# Shaping a nanobody interface with a DUF559 domain-containing protein

The target is a DUF559 domain-containing protein.

Target sequence: MRTPKPKHSFNRTNQAACRFLKQTQKAIIRLNSLGFTVLNIDFTRIKPRIEVEIGNNKHIAQGLIYEGKAYRYSFGKSEDLGRWEGYYTMLEGIRVWWRQAAIH

Starting nanobody, numbered sequentially rather than by an antibody scheme: EVQLVESGGGLVQAGGSLRLSCAASGFTVSRSFTGWYRQAPGKQRVVVASIISNGTTFYSNSVKGRFTISRDNAKNTVYLQMNSLKPEDTAVYYCAKITLGLGADDGGSFLYWGQGTQVTVSS

Folding the sequences together gives this model.
Amino acid sequence: MRTPKPKHSFNRTNQAACRFLKQTQKAIIRLNSLGFTVLNIDFTRIKPRIEVEIGNNKHIAQGLIYEGKAYRYSFGKSEDLGRWEGYYTMLEGIRVWWRQAAIH
Amino acid sequence: EVQLVESGGGLVQAGGSLRLSCAASGFTVSRSFTGWYRQAPGKQRVVVASIISNGTTFYSNSVKGRFTISRDNAKNTVYLQMNSLKPEDTAVYYCAKITLGLGADDGGSFLYWGQGTQVTVSS
Repeated sequence: MRTPKPKHSFNRTNQAACRFLKQTQKAIIRLNSLGFTVLNIDFTRIKPRIEVEIGNNKHIAQGLIYEGKAYRYSFGKSEDLGRWEGYYTMLEGIRVWWRQAAIH
Repeated sequence: EVQLVESGGGLVQAGGSLRLSCAASGFTVSRSFTGWYRQAPGKQRVVVASIISNGTTFYSNSVKGRFTISRDNAKNTVYLQMNSLKPEDTAVYYCAKITLGLGADDGGSFLYWGQGTQVTVSS
């Protein structure tokens, strides 16, 4: 006869925090398979957001955009990128975003 | 189930041309994200060209202007036309089917590979 684990659960906020960290880990595993590199994880919210570099996998980012799985959220200019566009996708329920040089 | 068979590789002099073919089965090329990768000895396999279902293409900087990806929907075949070949283009060329999965239940991102075809460019 197996005994169940104790039911001293986290409060609702800490339960959500644990769940979001598990989702974030799963998102990172998926990012590795896409060839995207984590640059920063923003913890200023209970649900983290992940900044990535797409590197030599621009064709993957292009595919995500075409398949309606990534969306432009911003654009601008900078010294290192010139004209740039920012895109995001949702991966394991986690917002993942990157910037890339505009193709114009 | 999903199969990709590359052909058309060989030995060619610098400045020459080759056309690679990728016969696909188990999926429809015109509705898929496909591409060509290459692997030189001792190096990682890297993208050369790709084409998404609407016909939009991508080329790596090293081949842009010299290589052309295309497809023939009736033959379910993807092509790579390689012009102005250089010794640094010497590699095994692989055809790939690219599947972009984002959720846990979709199996994740996945690449199906062919067996590859050798391209050797002599000076």

All structures and binding outcomes here are computed predictions, and none is measured in an experiment.

## The CDR3 and CDR2 loops

Problem: The backbone of binder Gly103, in CDR3, hydrogen-bonds to target Arg30. If only mutations that improve predicted binding are worth keeping, does G103N qualify?

Solution: It qualifies; predicted binding goes up, and this mutant becomes the running best. Asn103 rests against target Glu92 and hydrogen-bonds to its backbone. The gain probably comes from a polar side chain that glycine lacks.

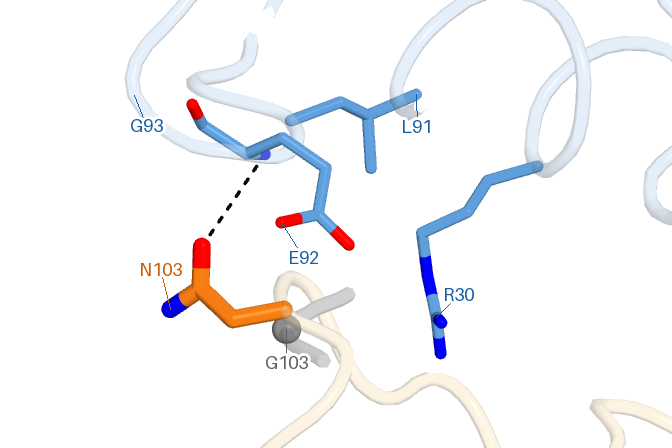
G103N near target Arg30, Leu91, Glu92 and Gly93, with the old residue gray, the new one orange and the target blue. Dashes in these pictures mark polar contacts in a single prediction; the text follows the consensus of the predictions, so the two can differ.

Problem: Binder Ile52 in CDR2 touches target Tyr66, and binder Phe110 in CDR3 lies against target Arg30, Ser33 and Leu34. Binder Thr34 and Thr56 have no stable contacts. Do T34V, I52Y, T56N and F110T together improve predicted affinity?

Solution: Yes, predicted affinity improves, and all four are carried forward. Tyr52 hydrogen-bonds to the backbone of target His59 and covers Gln62, Gly63 and Tyr66, while binder Asn56 touches and hydrogen-bonds to that same Tyr66. Val34 and Thr110 make no lasting contact. A broad ring plausibly suits the helix surface left open by target Gly63, though no mutation is isolated here.

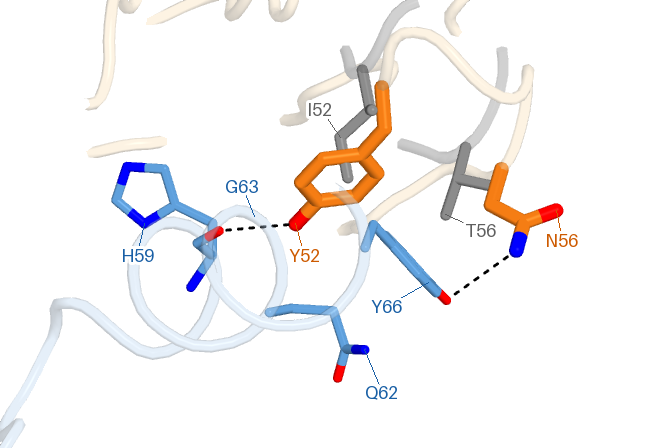
I52Y and T56N beside target His59, Gln62, Gly63 and Tyr66.

Problem: Binder Tyr52 spans that helix, Asn103 and Ala104 hydrogen-bond to target Glu92, and Ile98 grazes target His59 and Ile60. Is modelled binding enhanced by Y52I, I98L, N103G and A104V?

Solution: No, it is predicted to be greatly diminished. The mutant cannot be placed reliably on the target, so there are no new contacts to read. Undoing two earlier mutations may contribute.

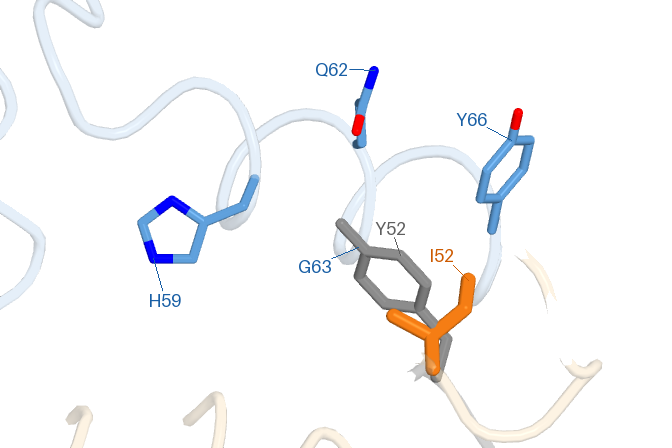
Y52I with target His59, Gln62, Gly63 and Tyr66.

## Around target His59 and Ile60

Problem: Binder Leu111, in CDR3, has no regular partner on the target. Is L111F harmful or helpful to the modelled complex?

Solution: Neither; the prediction is roughly neutral, and Leu111 stays. Phe111 reaches target Ile60, but binder Leu100 loses its contact there, so one hydrophobic contact may simply replace another.

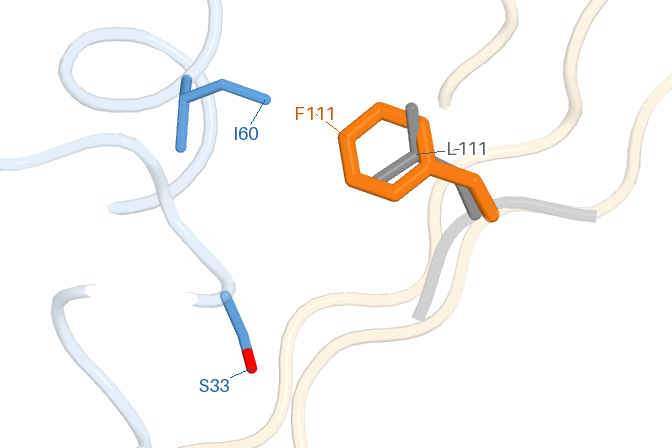
L111F near target Ser33 and Ile60.

Problem: In CDR2, binder Ser50 brushes target His59, whose backbone accepts a hydrogen bond from binder Tyr52. Do S50A and Y52F qualify as a predicted improvement?

Solution: They don't; predicted binding is flat, and neither is kept. Ala50 makes no stable contact. Phe52 loses the hydrogen bond but covers target His59, Gln62, Gly63 and Tyr66, suggesting that the ring matters more than its hydroxyl.

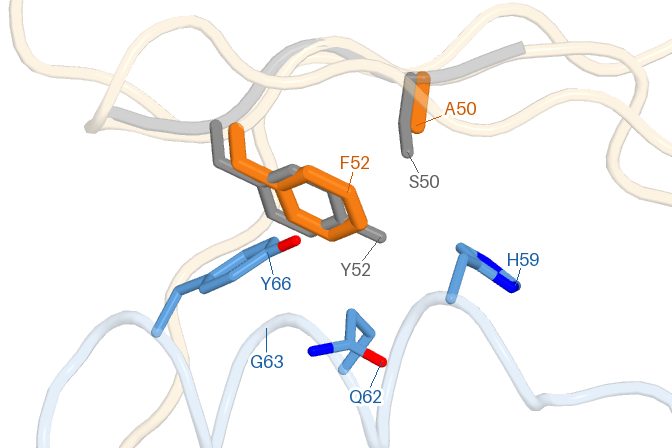
Y52F and S50A beside target His59, Gln62, Gly63 and Tyr66.

Problem: Binder Phe58, in CDR2, leans on target Lys58 and His59. Does F58Y improve computed affinity?

Solution: No, computed affinity is steady, and Phe58 stays. Tyr58 touches the same two residues, and its hydroxyl apparently finds nothing useful to do.

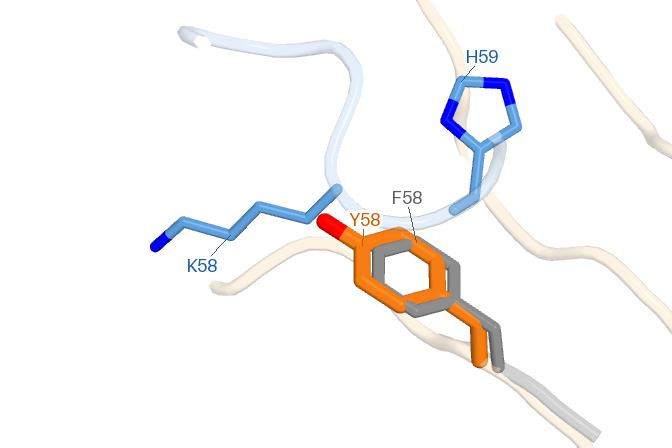
F58Y beside target Lys58 and His59.

## CDR3 and the target helices

Problem: Binder Asn54, in CDR2, touches target Tyr66. Binder Leu100, in CDR3, nestles against target Ile60, Gly63, Leu64 and Glu67, and its backbone hydrogen-bonds to Lys69. Is predicted binding enhanced by N54Y with L100I?

Solution: No, predicted binding is sharply diminished. Tyr54 only skims Tyr66, and binder Asn56 loses its hydrogen bond there. Ile100 gives up Ile60 and Glu67. Both loops seem to fit less well, so the blame cannot be assigned to one.

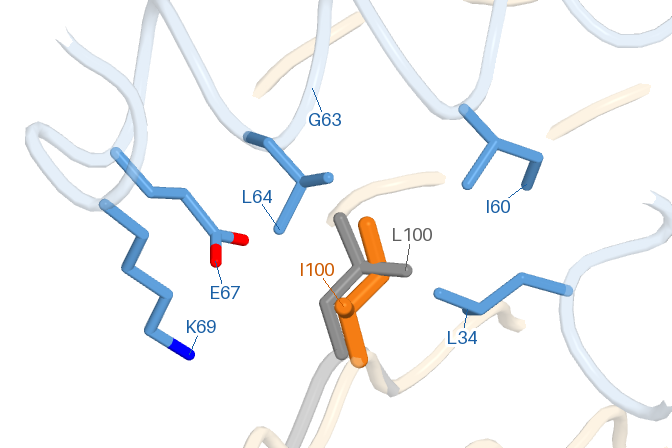
L100I among target Ile60, Gly63, Leu64, Glu67 and Lys69.

Problem: In CDR3, binder Thr99 has no stable contact, while Ala104 hydrogen-bonds through its backbone to target Glu92. Are T99N and A104L harmful or helpful to the modelled complex?

Solution: Helpful, by prediction, and the mutant becomes the running best. Leu104 keeps the Glu92 bond and lies against target Arg30, which also gains hydrogen bonds with the backbones of binder Asn99 and Gly101. Arginine offers both a hydrocarbon stem and a hydrogen-bonding tip, and the loop may now exploit both.

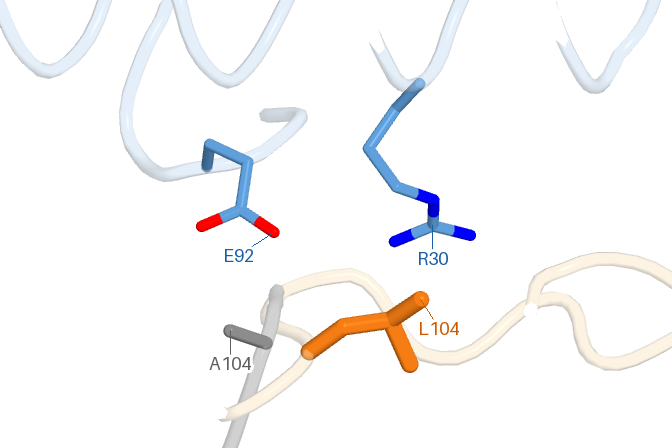
A104L with target Arg30 and Glu92.

Problem: Binder Tyr52 bonds to the backbone of target His59. Binder Gly101 and Thr110 now both hydrogen-bond to target Arg30, while Asp106 has no steady partner. Does combining Y52F, G101D, D106E and T110Y qualify as a predicted gain?

Solution: It doesn't; predicted binding goes down. Phe52 still covers the helix, Asp101 grazes target Lys69, and Glu106 grazes Arg30. Tyr110 touches Arg30, but the hydrogen bonds to it from binder positions 99, 101 and 110 vanish. Since Y52F is tolerated alongside S50A, the CDR3 mutations are the likelier cause.

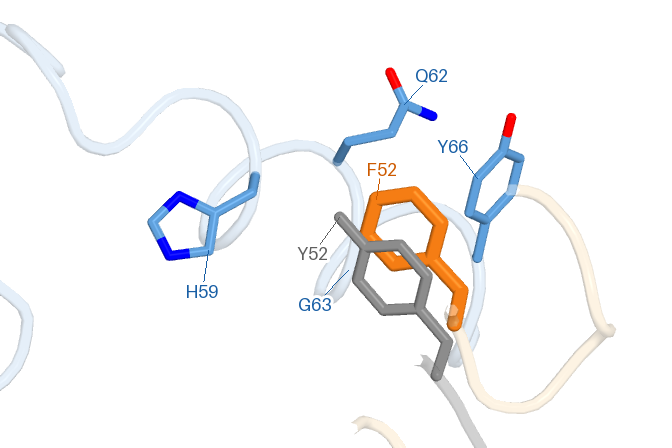
Y52F against target His59, Gln62, Gly63 and Tyr66.

## From target His59 to Lys69

Problem: Binder Ser50 sits just within reach of target His59. Does S50V improve predicted affinity?

Solution: No, predicted affinity drops. Val50 presses on His59, but binder Tyr52 loses its packing there. The branched side chain may crowd a more useful neighbour.

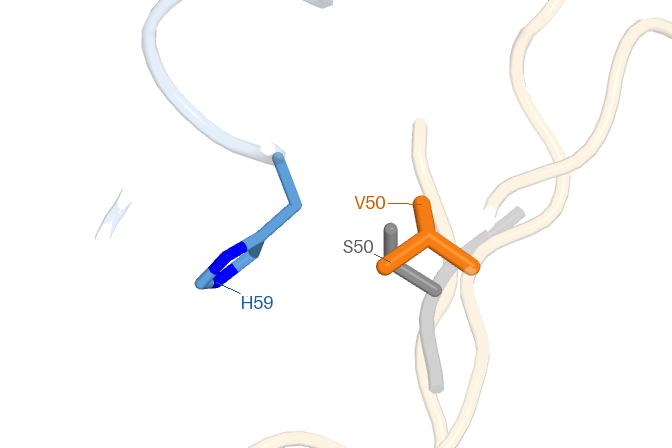
S50V beside target His59.

Problem: Binder Leu100 now contacts target Gly63, Leu64 and Glu67, with its backbone bonded to Lys69. Is modelled binding enhanced by L100I alone?

Solution: No, modelled binding is diminished. Ile100 keeps all of these except Glu67, and binder Ile98 leaves target Ile60. Isoleucine matches leucine in size and hydrophobicity, so shape is the likely difference.

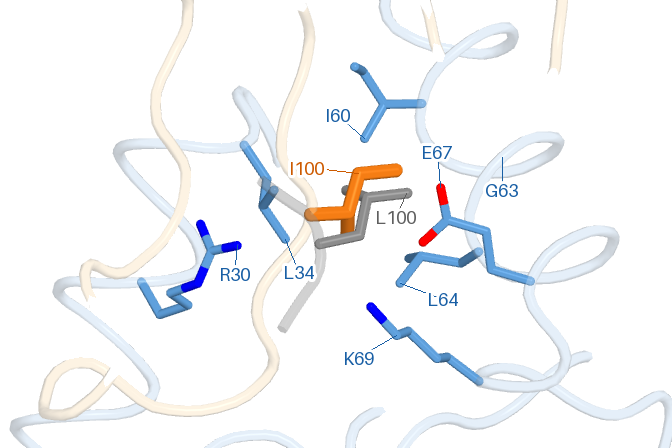
L100I with target Ile60, Gly63, Leu64, Glu67 and Lys69.

## The target's Glu92 loop and the neighbouring helix

Problem: Binder Phe58 rests on target His59. Binder Leu102, in CDR3, touches target Lys69 and pairs backbone to backbone with Glu92. Are F58Q and L102K harmful or helpful to the predicted complex?

Solution: Very harmful, in the prediction. Both new residues make only glancing contacts, and binder positions 102 and 104 lose their bonds to Glu92. A positive charge near target Arg30 and Lys69 may be unwelcome, although the missing ring could also matter.

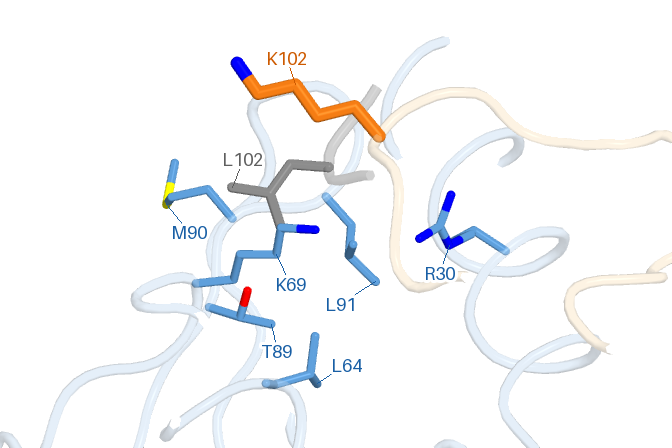
L102K near target Arg30, Leu64, Lys69, Met90 and Leu91.

Problem: Binder Ser50 and Asn54 lightly touch target His59 and Tyr66 respectively, with binder Tyr52 spanning the helix between. Binder Leu102 meets target Lys69 and Glu92. Do S50H, Y52G, N54D and L102I earn a place by raising predicted binding?

Solution: They don't; predicted binding falls steeply. His50 contacts His59 and Asp54 stays marginal, but Gly52 holds nothing. Ile102 keeps the Glu92 bond while trading Lys69 for target Met90. Losing the ring at 52 is a plausible cause, though it is not tested alone.

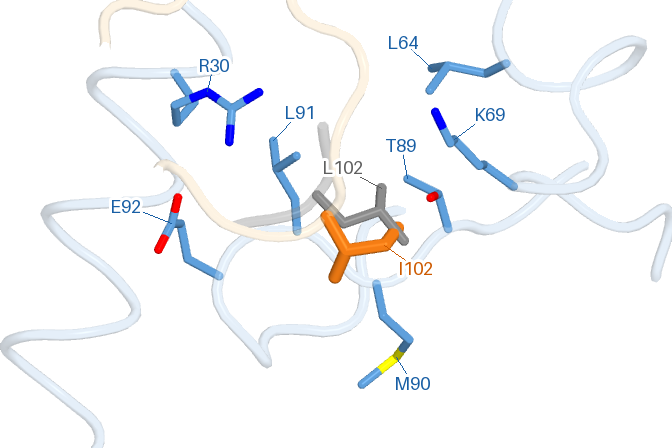
L102I near target Lys69, Met90, Leu91 and Glu92.

Problem: Binder Leu104 lies on target Arg30 and bonds through its backbone to Glu92. Does L104P improve expected affinity?

Solution: No, expected affinity drops. Pro104 keeps neither contact, and binder Asn99 loses its bond to Arg30. Proline has no backbone NH and restricts loop shape, either of which could explain the loss.

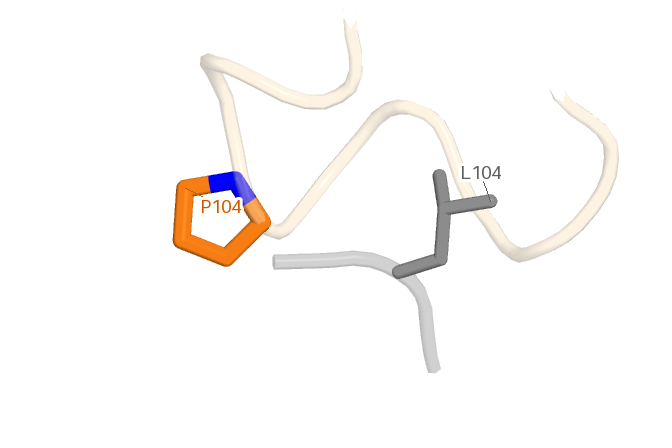
L104P, with the previous binder overlaid on the new pose.

Problem: Binder Leu102 has its side chain on target Lys69 and its backbone bonded to Glu92. Is computed binding enhanced by L102V?

Solution: No, computed binding is diminished. Val102 keeps both contacts and adds target Leu91, so its own contacts do not explain the result. Binder Leu104 does slip off target Arg30, hinting at a cost elsewhere in the loop.

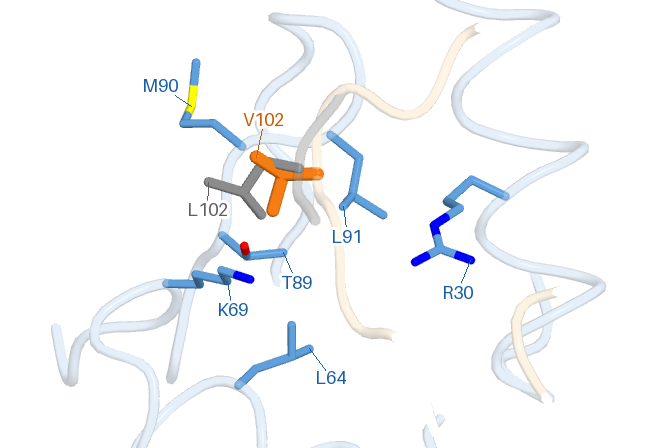
L102V near target Arg30, Lys69, Met90 and Leu91.

Problem: Binder Leu100 covers target Gly63, Leu64 and Glu67, and both it and binder Leu102 engage target Lys69. Are L100V and L102Y harmful or helpful to the modelled complex?

Solution: Neither; the prediction is about even, and the running best stands. Val100 retains only Leu64 and Glu67. Tyr102 keeps the pairing with target Glu92, touches Lys69 and Met90, and adds hydrogen bonds with Arg30 and the Lys69 backbone. Gains at one position may offset losses at the other.

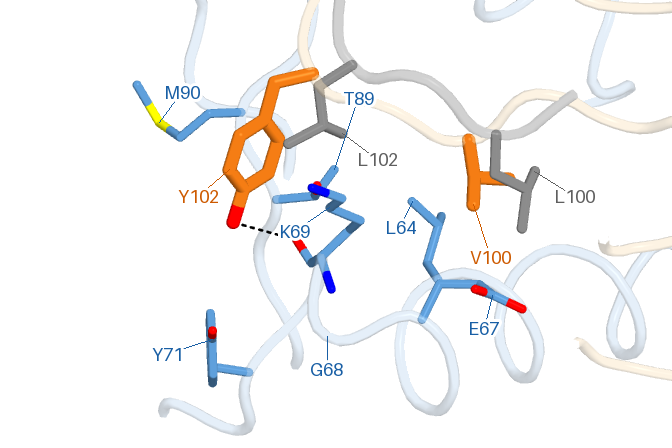
L102Y and L100V among target Leu64, Glu67, Lys69 and Met90.

Problem: Binder Asn56 hydrogen-bonds to target Tyr66, and Leu100 sits on the same helix. Binder Asn103 now only brushes target Arg30, Glu92 and Gly93, while Leu104 holds the first two. Do N56M, L100Y, N103E and L104M qualify as a predicted improvement?

Solution: They don't; predicted binding goes far down. Glu103 forms a salt bridge with target Lys69, and Tyr100 covers the helix and bonds to the backbone of target Gly63. However, Met56 loses the Tyr66 hydrogen bond, Met104 hardly reaches Arg30, and CDR3 sheds bonds to Arg30 and Glu92. The new contacts apparently cannot replace those anchors.

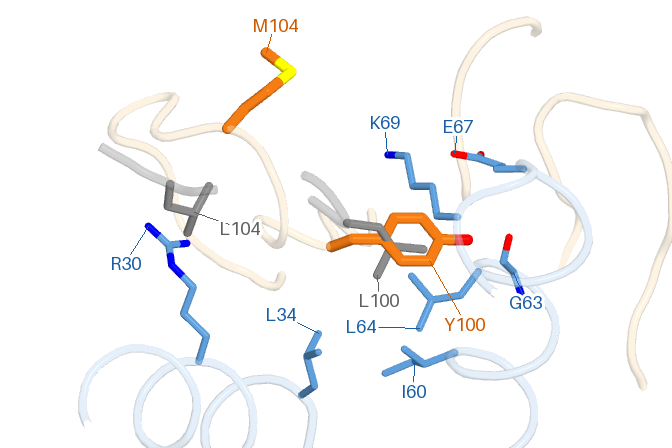
L100Y and L104M with target Arg30, Gly63, Leu64, Glu67 and Lys69.

Problem: Binder Tyr52 covers target His59, Gln62, Gly63 and Tyr66, while binder Leu104 engages target Arg30 and Glu92. Do Y52I and L104A improve predicted affinity?

Solution: No, predicted affinity drops. Ile52 reaches only Tyr66, and Ala104 keeps its backbone bond to Glu92 but loses Arg30. Smaller side chains probably leave useful surface uncovered, though their separate costs are unknown.

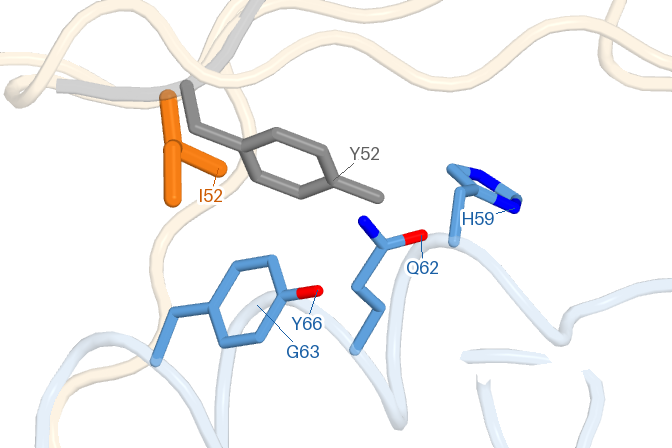
Y52I beside target His59, Gln62, Gly63 and Tyr66.

## The whole interface

The best design overall carries T34V, I52Y, T56N, T99N, G103N, A104L and F110T. It is predicted to bind far better than the starting nanobody, with a confidently modelled interface.

Final sequence: EVQLVESGGGLVQAGGSLRLSCAASGFTVSRSFVGWYRQAPGKQRVVVASIYSNGNTFYSNSVKGRFTISRDNAKNTVYLQMNSLKPEDTAVYYCAKINLGLNLDDGGSTLYWGQGTQVTVSS

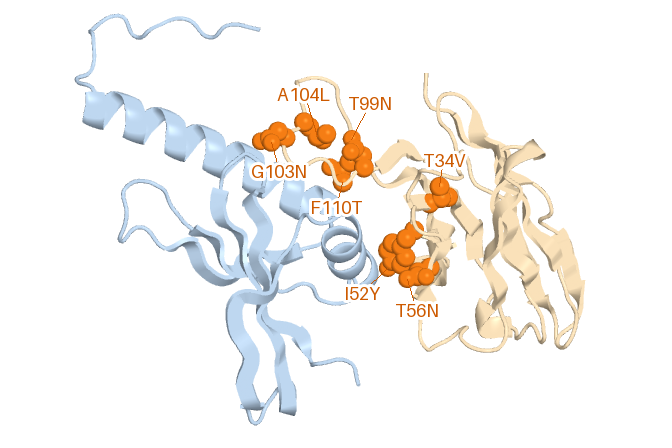
The final complex, with the target pale blue, the binder pale orange and side chains that differ from the start as orange spheres.

Along the target helix from His59 to Glu67, the predictions favor an aromatic ring at binder position 52, with tyrosine and phenylalanine apparently both acceptable, and leucine over isoleucine at 100. Binder Asn56 supplies a hydrogen bond to target Tyr66. Binder Phe33, Tyr37, Val47 and an aromatic residue at 58 surround target His59, where binder position 50 does best small.

At target Arg30 and Glu92, the predictions favor a CDR3 that preserves the backbone hydrogen bonds of binder positions 99, 101, 102 and 104. The preferred loop has asparagine at 99 and 103, glycine at 101 and leucine at 102 and 104, with Thr110 also bonding to Arg30.

The predictions argue directly against valine at binder position 50 or 102, isoleucine at 100 and proline at 104. Less certainly, because these come in combinations, they argue against removing the ring at 52 or 58 and adding charges at 101 to 103. A new contact seems to help little when it displaces an existing anchor.